How do you get a protein to hold on to a surface that is partly greasy, partly charged and partly made of polar loops? Nonpolar side chains need covering, while every polar group that gives up its water needs a new partner. That is the problem posed by our target, a DUF2237 domain-containing protein, and we approach it with a nanobody.

Here is the target: MSPKNVLGTELKSCSCSPMTGWYRDGSCRTDISDQGMHTVCAVITEQFLSYSKAQGNDLSTPQIGFPGLKKGDHWCLCAPRWKEAFEDGMAPLIDLEATDESTLKLIDMDVLKKFSHNR

And here is the starting binder: QVQLVESGGGLVQAGGSLRLSCAASGSTISDYFPGWYRQAPGKQRELVAVIYFDDLTYYADSVEGRSTISSDNAKNTVYLQLSSLKPEDTAVYYCNAYDPNLEPNPALADYWGQGTQVTVSS

Predicted complex (target, then binder):
């Protein structure tokens, strides 16, 4: 079965430049091994990067296996980290077609819709 | 960096209840996303429950409504309360801790206990 997005349709690719996803295949698909639920395809902003670093999750510094993110990058974010940002008023916009349906276990669709990025 | 030891498993009759405990040492469990997995003989390991930030919880469909994951940060311990147990719940239950601060390198984020056996008789 092909993975589905939060809209109930086929999960679209999030980004191959940078190459994102738990499996580094561009998709925010997940399975039981991805306990962090890297399922939210987010459109990265400078503000979110600064916020995330302050919360202990530095996404801006390159490391082995991780390119470092810049404004405008799309990235499969840890869903609990996106929710943390939402509660602090710092959440980035989301590509809903590229956001795995499992995100709905943690975040209500009404919330996700408000952060929809226009393709 | 975190060591996890499960306890509380055993033999229980169908319909019964059991509380599993996972004692953490070497690190503070509240810095992680703690969870419980289980594996029945010949089957793949499956997720049971996870705690995220601010006590946000996730439960597998197979145990929703019959399980409660919780933590006691003062005791550095995570619990799984199971109720209305069925023979299908028979498995080795593993405590797990995921480090959410390893986002750039998630392959290194998991720590596991040795497991505790739960057996549900009919």
């Amino acid at each position: 079965m092909s993975p589905k997005n939060v809209l109930g349709t086929e999960l679209k690719s999030c980004s191959c430049s940078p190459m994102t996803g738990w499996y580094r295949d561009g998709s925010c698909r997940t399975d039981i091994s991805d306990q962090g639920m890297h399922t939210v395809c987010a459109v990265i902003t400078e503000q979110f990067l600064s916020y995330s670093k302050a919360q202990g999750n530095d996404l801006s510094t390159p490391q082995i296996g991780f390119p470092g993110l810049k404004k405008g990058d799309h990235w499969c974010l840890c869903a609990p980290r996106w929710k943390e940002a939402f509660e602090d008023g710092m959440a980035p916009l989301i590509d809903l077609e590229a956001t795995d349906e499992s995100t709905l276990k943690l975040i209500d669709m009404d919330v996700l819709k408000k952060f929809s990025h226009n393709r | 960096q975190v060591q996890l030891v499960e306890s509380g498993g055993g033999l229980v009759q169908a319909g019964g209840s059991l509380r599993l405990s996972c004692a953490a040492s070497g690190s503070t469990i509240s810095d992680y996303f703690p969870g419980w997995y289980r594996q029945a003989p010949g089957k793949q390991r499956e997720l049971v429950a996870v705690i995220y930030f601010d006590d946000l919880t996730y439960y597998a469909d197979s145990v929703e409504g019959r399980s409660t994951i919780s933590s006691d940060n003062a005791k550095n311990t995570v619990y799984l309360q199971l109720s209305s147990l069925k023979p299908e719940d028979t498995a080795v239950y593993y405590c797990n801790a995921y480090d959410p601060n390893l986002e750039p390198n998630p392959a290194l984020a998991d720590y596991w206990g040795q497991g505790t056996q739960v057996t549900v008789s009919s």

Numbering runs sequentially along each chain, without any antibody scheme. Nobody has measured binding here; every structure and effect you will meet is a computer prediction.

At the outset, the binder's CDR2 lies against the target's helical residues Pro80, Lys83 and Leu106. Its CDR3 reaches across neighboring loops, and its Phe33, Tyr37, Tyr52 and Asn96 gather around target Gln35. We compare each variant with the reference, meaning the best design so far.

## Y52F

With Y52F, this binder is predicted to grip the target less well. The ring still rests on target Met37, Pro80 and Leu106, but without its hydroxyl it cannot hydrogen bond to the Gln35 backbone. That probably explains the loss, although binder Glu103 also lets go of target Leu59 and Trp75. We keep the tyrosine.

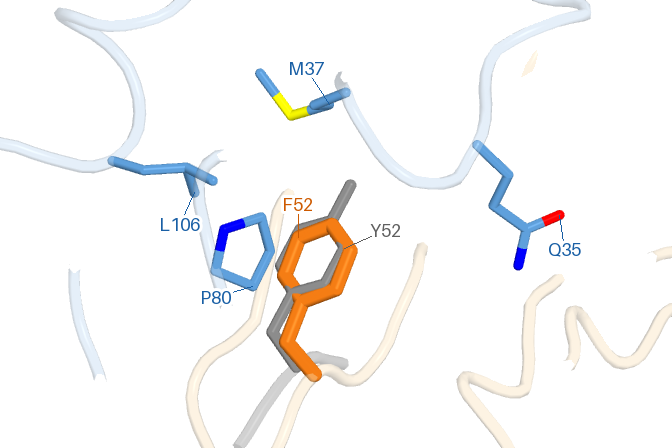
Y52F beside target Gln35, Met37, Pro80 and Leu106, with the old side chain gray, the new one orange and target residues blue. The close-ups each come from a single predicted structure, whose polar contacts are dashed; the text counts only contacts that most of the models share.

## P104G

Honestly, the P104G variant looks like an improvement in the prediction. In CDR3, proline leans on target Gln63 and Phe66, whereas glycine only grazes Gly65 and Phe66. The contacts don't explain the gain; perhaps a freer backbone helps the loop settle. This becomes our reference.

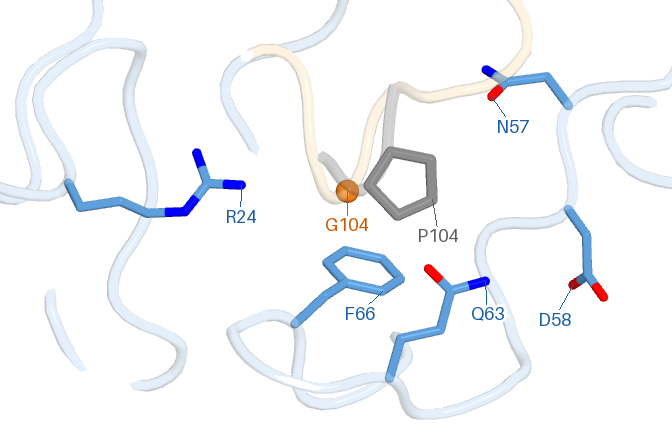
P104G near target Asn57, Gln63 and Phe66.

## F53L

With F53L, the binder likely ranks below the reference in predicted binding. Phenylalanine in CDR2 spans target Pro80, Arg81 and Glu84, while leucine misses Arg81. A flat ring may simply cover this helix better, so it stays.

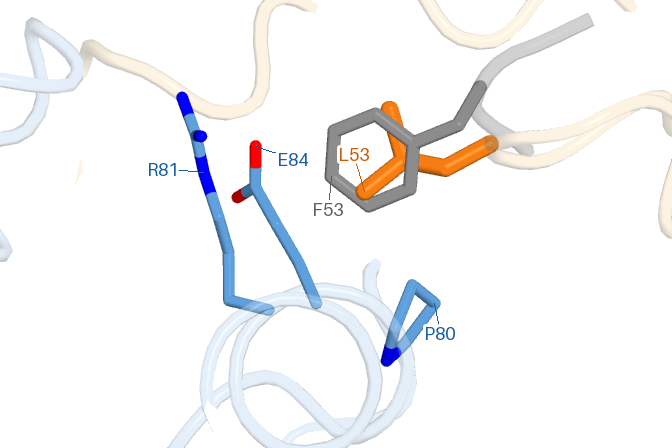
F53L against target Pro80, Arg81 and Glu84.

## L56G

Change to L56G, and the computed hold is far looser. This CDR2 leucine nestles against target Lys83 and Leu106; glycine makes no lasting contact. We have presumably lost nonpolar burial, and may have slackened the loop too.

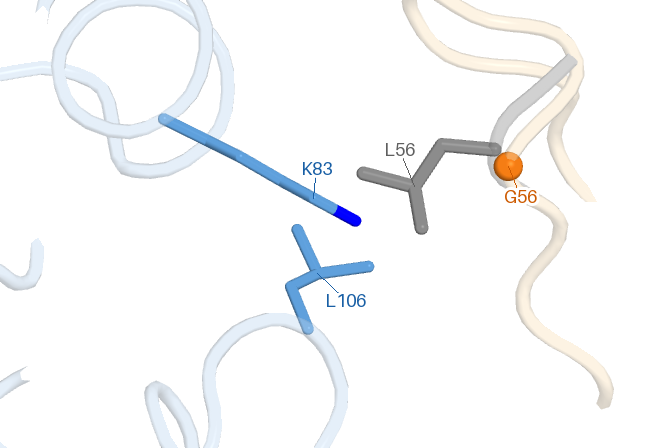
L56G beside target Lys83 and Leu106.

## N101Y+P106A

With N101Y+P106A, the predicted grip is much worse. In the reference CDR3, Asn101 hydrogen bonds to target Arg81, and Pro106 sits against target Trp22. The variant cannot be placed reliably, so we can neither read its contacts nor divide the blame.

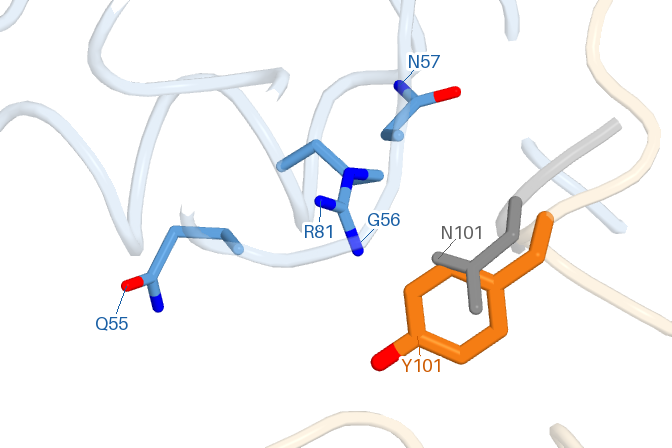
N101Y near target Gly56, Asn57 and Arg81.

## Y52T+Y58F

Frankly, Y52T+Y58F looks like a long step backward in the model. In CDR2, Tyr52 normally reaches the target's Gln35 backbone and Pro80, and Tyr58 lies along target Lys105. No trustworthy complex emerges now. Threonine may be too short for the job, though the hydroxyl missing from binder position 58 could also matter.

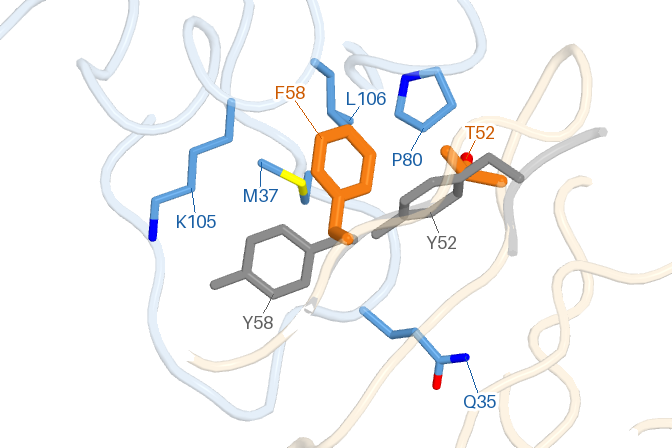
Y52T+Y58F laid onto the reference pose, near target Gln35, Pro80 and Lys105.

## L56I+D110G

L56I+D110G is expected to rank below the reference as a binder. Isoleucine keeps target Lys83 but loses Leu106, perhaps because it branches closer to the backbone. In CDR3, glycine removes Asp110's faint touch on target Gln35. Either substitution could contribute, and we keep neither.

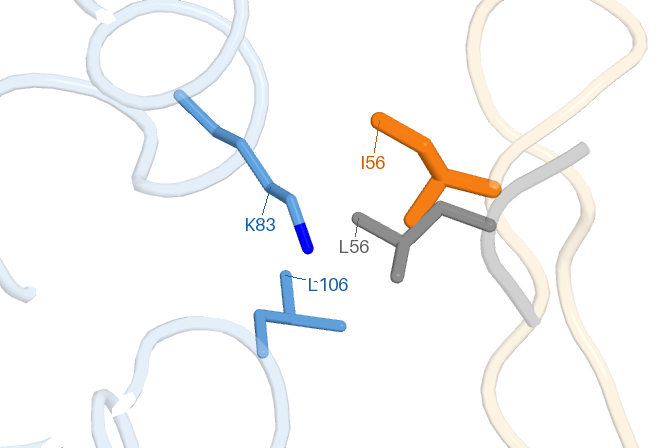
L56I beside target Lys83 and Leu106.

## G35D+P100W

Make the change G35D+P100W, and the modelled hold loosens sharply. Gly35 in CDR1 skims target Gln35, and Pro100 in CDR3 skims target Asn57 and Arg81. There may be little room for added charge or bulk, but the variant's placement is too uncertain to tell.

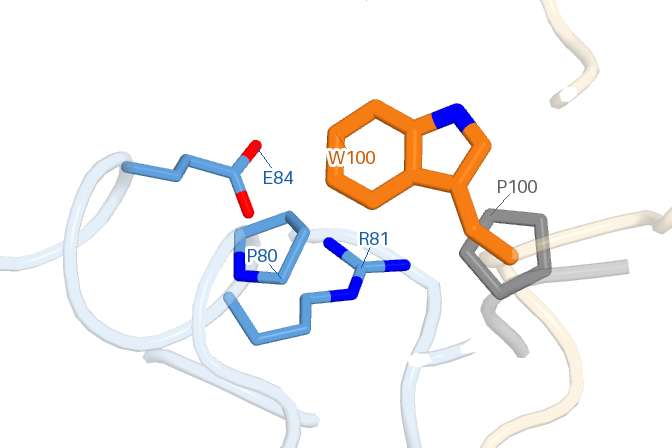
P100W near target Pro80, Arg81 and Glu84.

## Y52Q+P100Q

With Y52Q+P100Q, this binder is computed to grip far worse. It gives up the tyrosine linking target Gln35 and Pro80, along with the proline near target Arg81, and finds no convincing orientation. Glutamine can hydrogen bond, but may be too flexible to replace either ring. Our reference still carries only P104G.

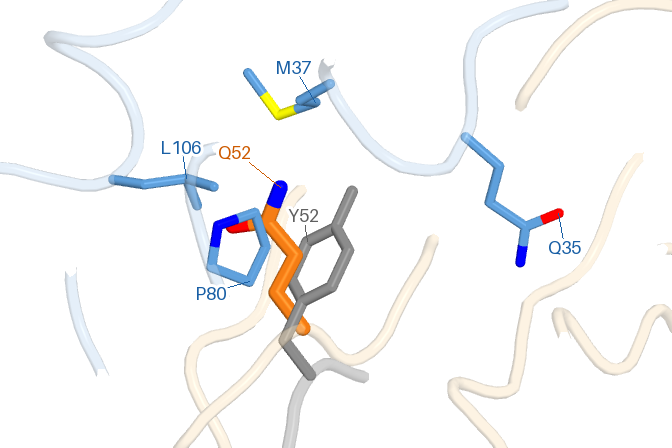
Y52Q laid onto the reference pose, near target Gln35, Met37 and Pro80.

## Y98V+E103D

Honestly, Y98V+E103D looks like a step forward in predicted binding. Both positions are in CDR3. Valine keeps target Gln35 but surrenders the tyrosine's contacts with Gly36 and His38. Where Glu103 merely rests on target Leu59, Asp103 also meets Leu77 and Cys78, and hydrogen bonds to Asn57, Trp75 and the Cys78 backbone. Elsewhere, binder Glu64 gains a salt bridge to target Lys105.

My reading is that the loop reseats, giving its carboxylate partners to replace water. We cannot credit either substitution alone, and both enter the reference.

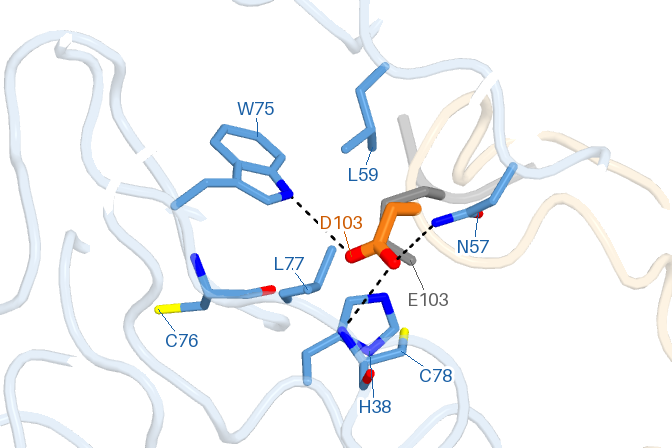
E103D among target Asn57, Leu59, Trp75 and Cys78.

## T57N+P100L

T57N+P100L likely puts the binder far below the reference in computed affinity. Binder position 57, in CDR2, only brushes target Leu106 before and after. Leu100 touches target Gly36, but the hydrogen bond from Pro100's backbone to target Arg81 is gone, as is the salt bridge to target Lys105.

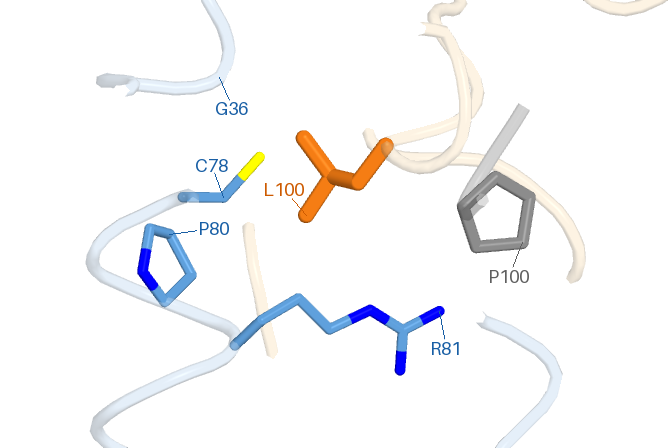
P100L near target Gly36, Cys78 and Arg81.

## T57N

Now change T57N alone: the predicted hold is looser. The glancing contact with target Leu106 persists, but binder Tyr58 leaves target Met37 and Leu106, and binder Glu64 loses its salt bridge, suggesting an indirect effect. The drop is smaller than for the previous pair, so P100L probably does harm of its own there.

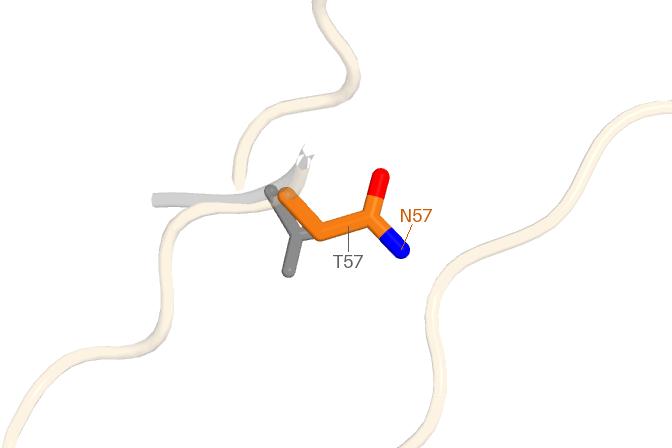
T57N, with no target residue near enough to draw.

## L56S+D103E

With L56S+D103E, the expected grip is much weaker. In the reference, Leu56 covers target Pro80, Lys83 and Leu106, while Asp103 bonds to target Asn57, Trp75 and Cys78. The variant has no dependable binding geometry. A small, polar serine seems ill suited to leucine's patch, but the two effects are entangled.

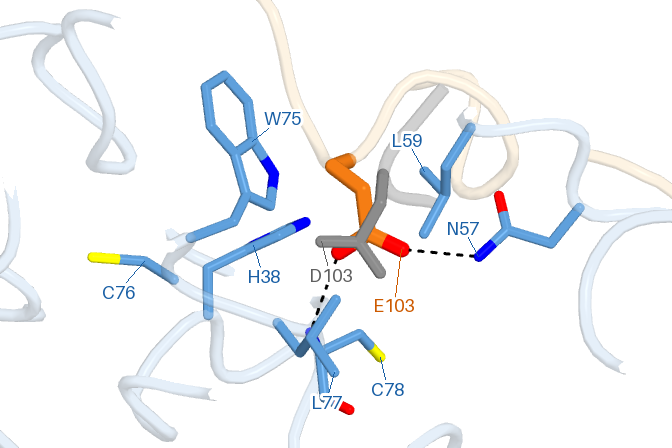
D103E near target His38, Asn57 and Trp75.

## Y58A+N96D

Candidly, Y58A+N96D looks like a major setback in the prediction. Binder Tyr58 spreads over target Met37, Lys105 and Leu106; alanine scarcely reaches Leu106. In CDR3, Asp96 preserves asparagine's hydrogen bond to target Gln35, but binder Phe33 loses its own. Lost aromatic surface and an awkward new charge are both plausible causes.

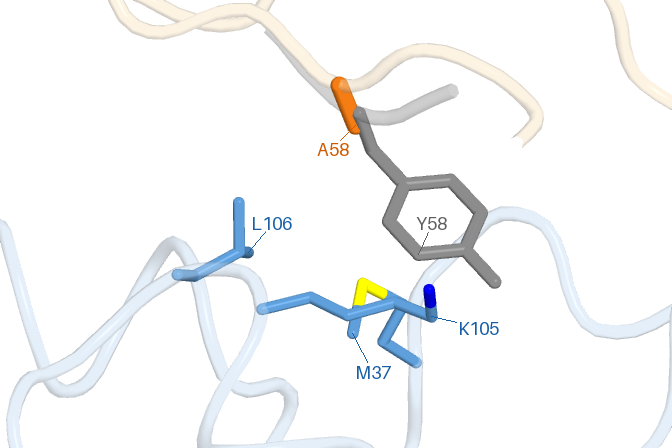
Y58A beside target Met37, Lys105 and Leu106.

## L56I+D103E

With L56I+D103E, the binder is predicted to rank far below the reference. Ile56 holds target Lys83 and Leu106 but misses Pro80. Glu103 retains target Leu59 and bonds through its backbone to target Arg24, abandoning aspartate's partners Asn57, Trp75 and Cys78. CDR3 appears to have shifted, though either substitution could be costly.

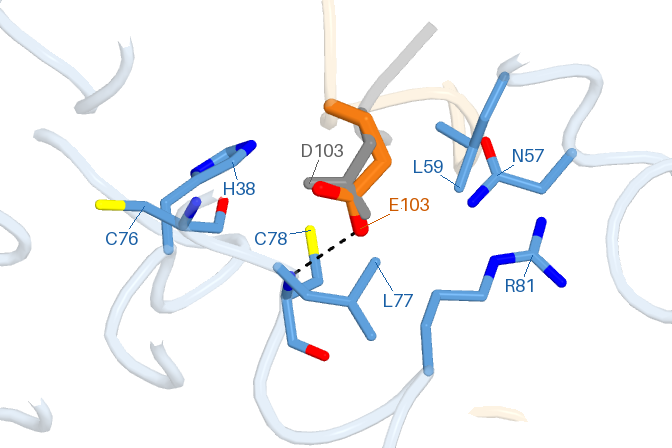
D103E near target Asn57, Leu59 and Cys78.

## Y52H+N105R

The change is Y52H+N105R, and the computed hold is much looser. Histidine may fall short of tyrosine's bond to the target's Gln35 backbone, while arginine adds bulk and charge where CDR3's Asn105 just grazes target Gln63. With no reliable complex, both ideas remain guesses. The reference stays Y98V+E103D+P104G.

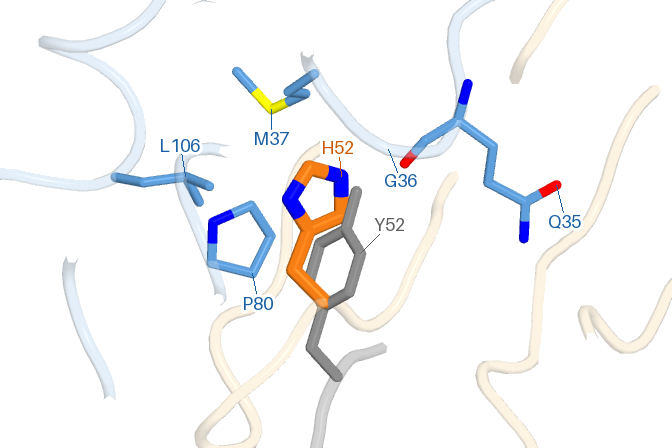
Y52H laid onto the reference pose, near target Gln35, Met37 and Pro80.

## L102R+D103E

With L102R+D103E, this binder is predicted to grip far better, and we keep both. In CDR3, Leu102 contacts target Gly36, Asn57 and Cys78, whereas arginine merely brushes Trp22. Yet Glu103 now keeps hydrogen bonds to target Asn57, Trp75 and the Cys78 backbone, and adds contact with His38. Binder framework residues Tyr37 and Leu47 also engage target Ile32.

Remember that D103E fares badly alongside substitutions at binder Leu56. Here that leucine is intact, and the neighboring arginine may let the loop accommodate the longer acid, though no variant isolates its role.

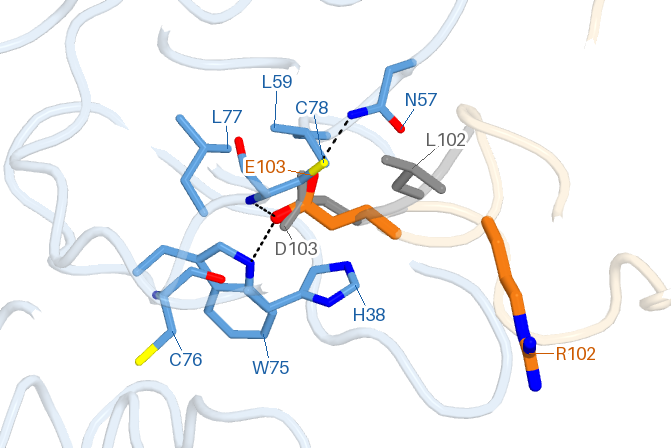
L102R+D103E with target His38, Asn57, Trp75 and Cys78.

## What the target wants

Our best design carries Y98V+L102R+P104G, with position 103 back at glutamate. It is predicted to bind far better than the start, with a confidently modelled interface.

Here is its sequence: QVQLVESGGGLVQAGGSLRLSCAASGSTISDYFPGWYRQAPGKQRELVAVIYFDDLTYYADSVEGRSTISSDNAKNTVYLQLSSLKPEDTAVYYCNAVDPNREGNPALADYWGQGTQVTVSS

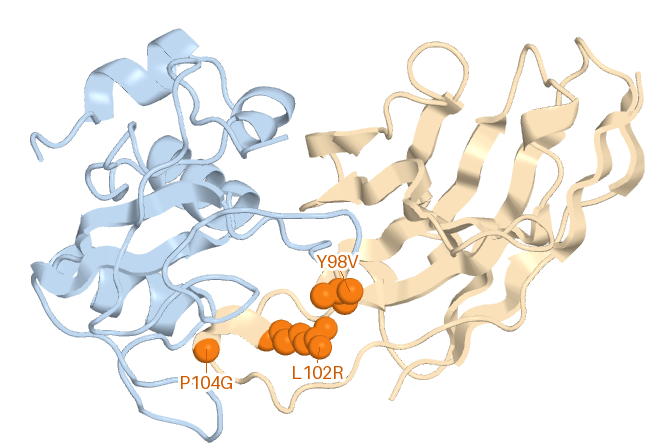
The final complex, with the target pale blue, the binder pale orange and side chains that differ from the start as orange spheres.

So what do the predictions favor? First, hydrogen-bond partners around target Gln35, supplied by the binder's Phe33 backbone, Tyr37, Asn96 and Tyr52, hydroxyl included. Second, broad cover for the target's helices, from aromatic rings at binder positions 53 and 58 and leucine at 56. Third, an acid at binder position 103 that reaches target Asn57, Trp75 and Cys78. Its preferred length seems to depend on the surrounding loop, which does best with Val98, Pro100, Arg102 and Gly104.

The predictions discourage shrinking those CDR2 side chains, replacing binder Tyr52 or putting asparagine at 57. Every variant replacing binder Pro100 also fares badly, though always with a second substitution. Against this target, they favor preserving the CDR2 surface and judging CDR3 substitutions in the company of their neighbors.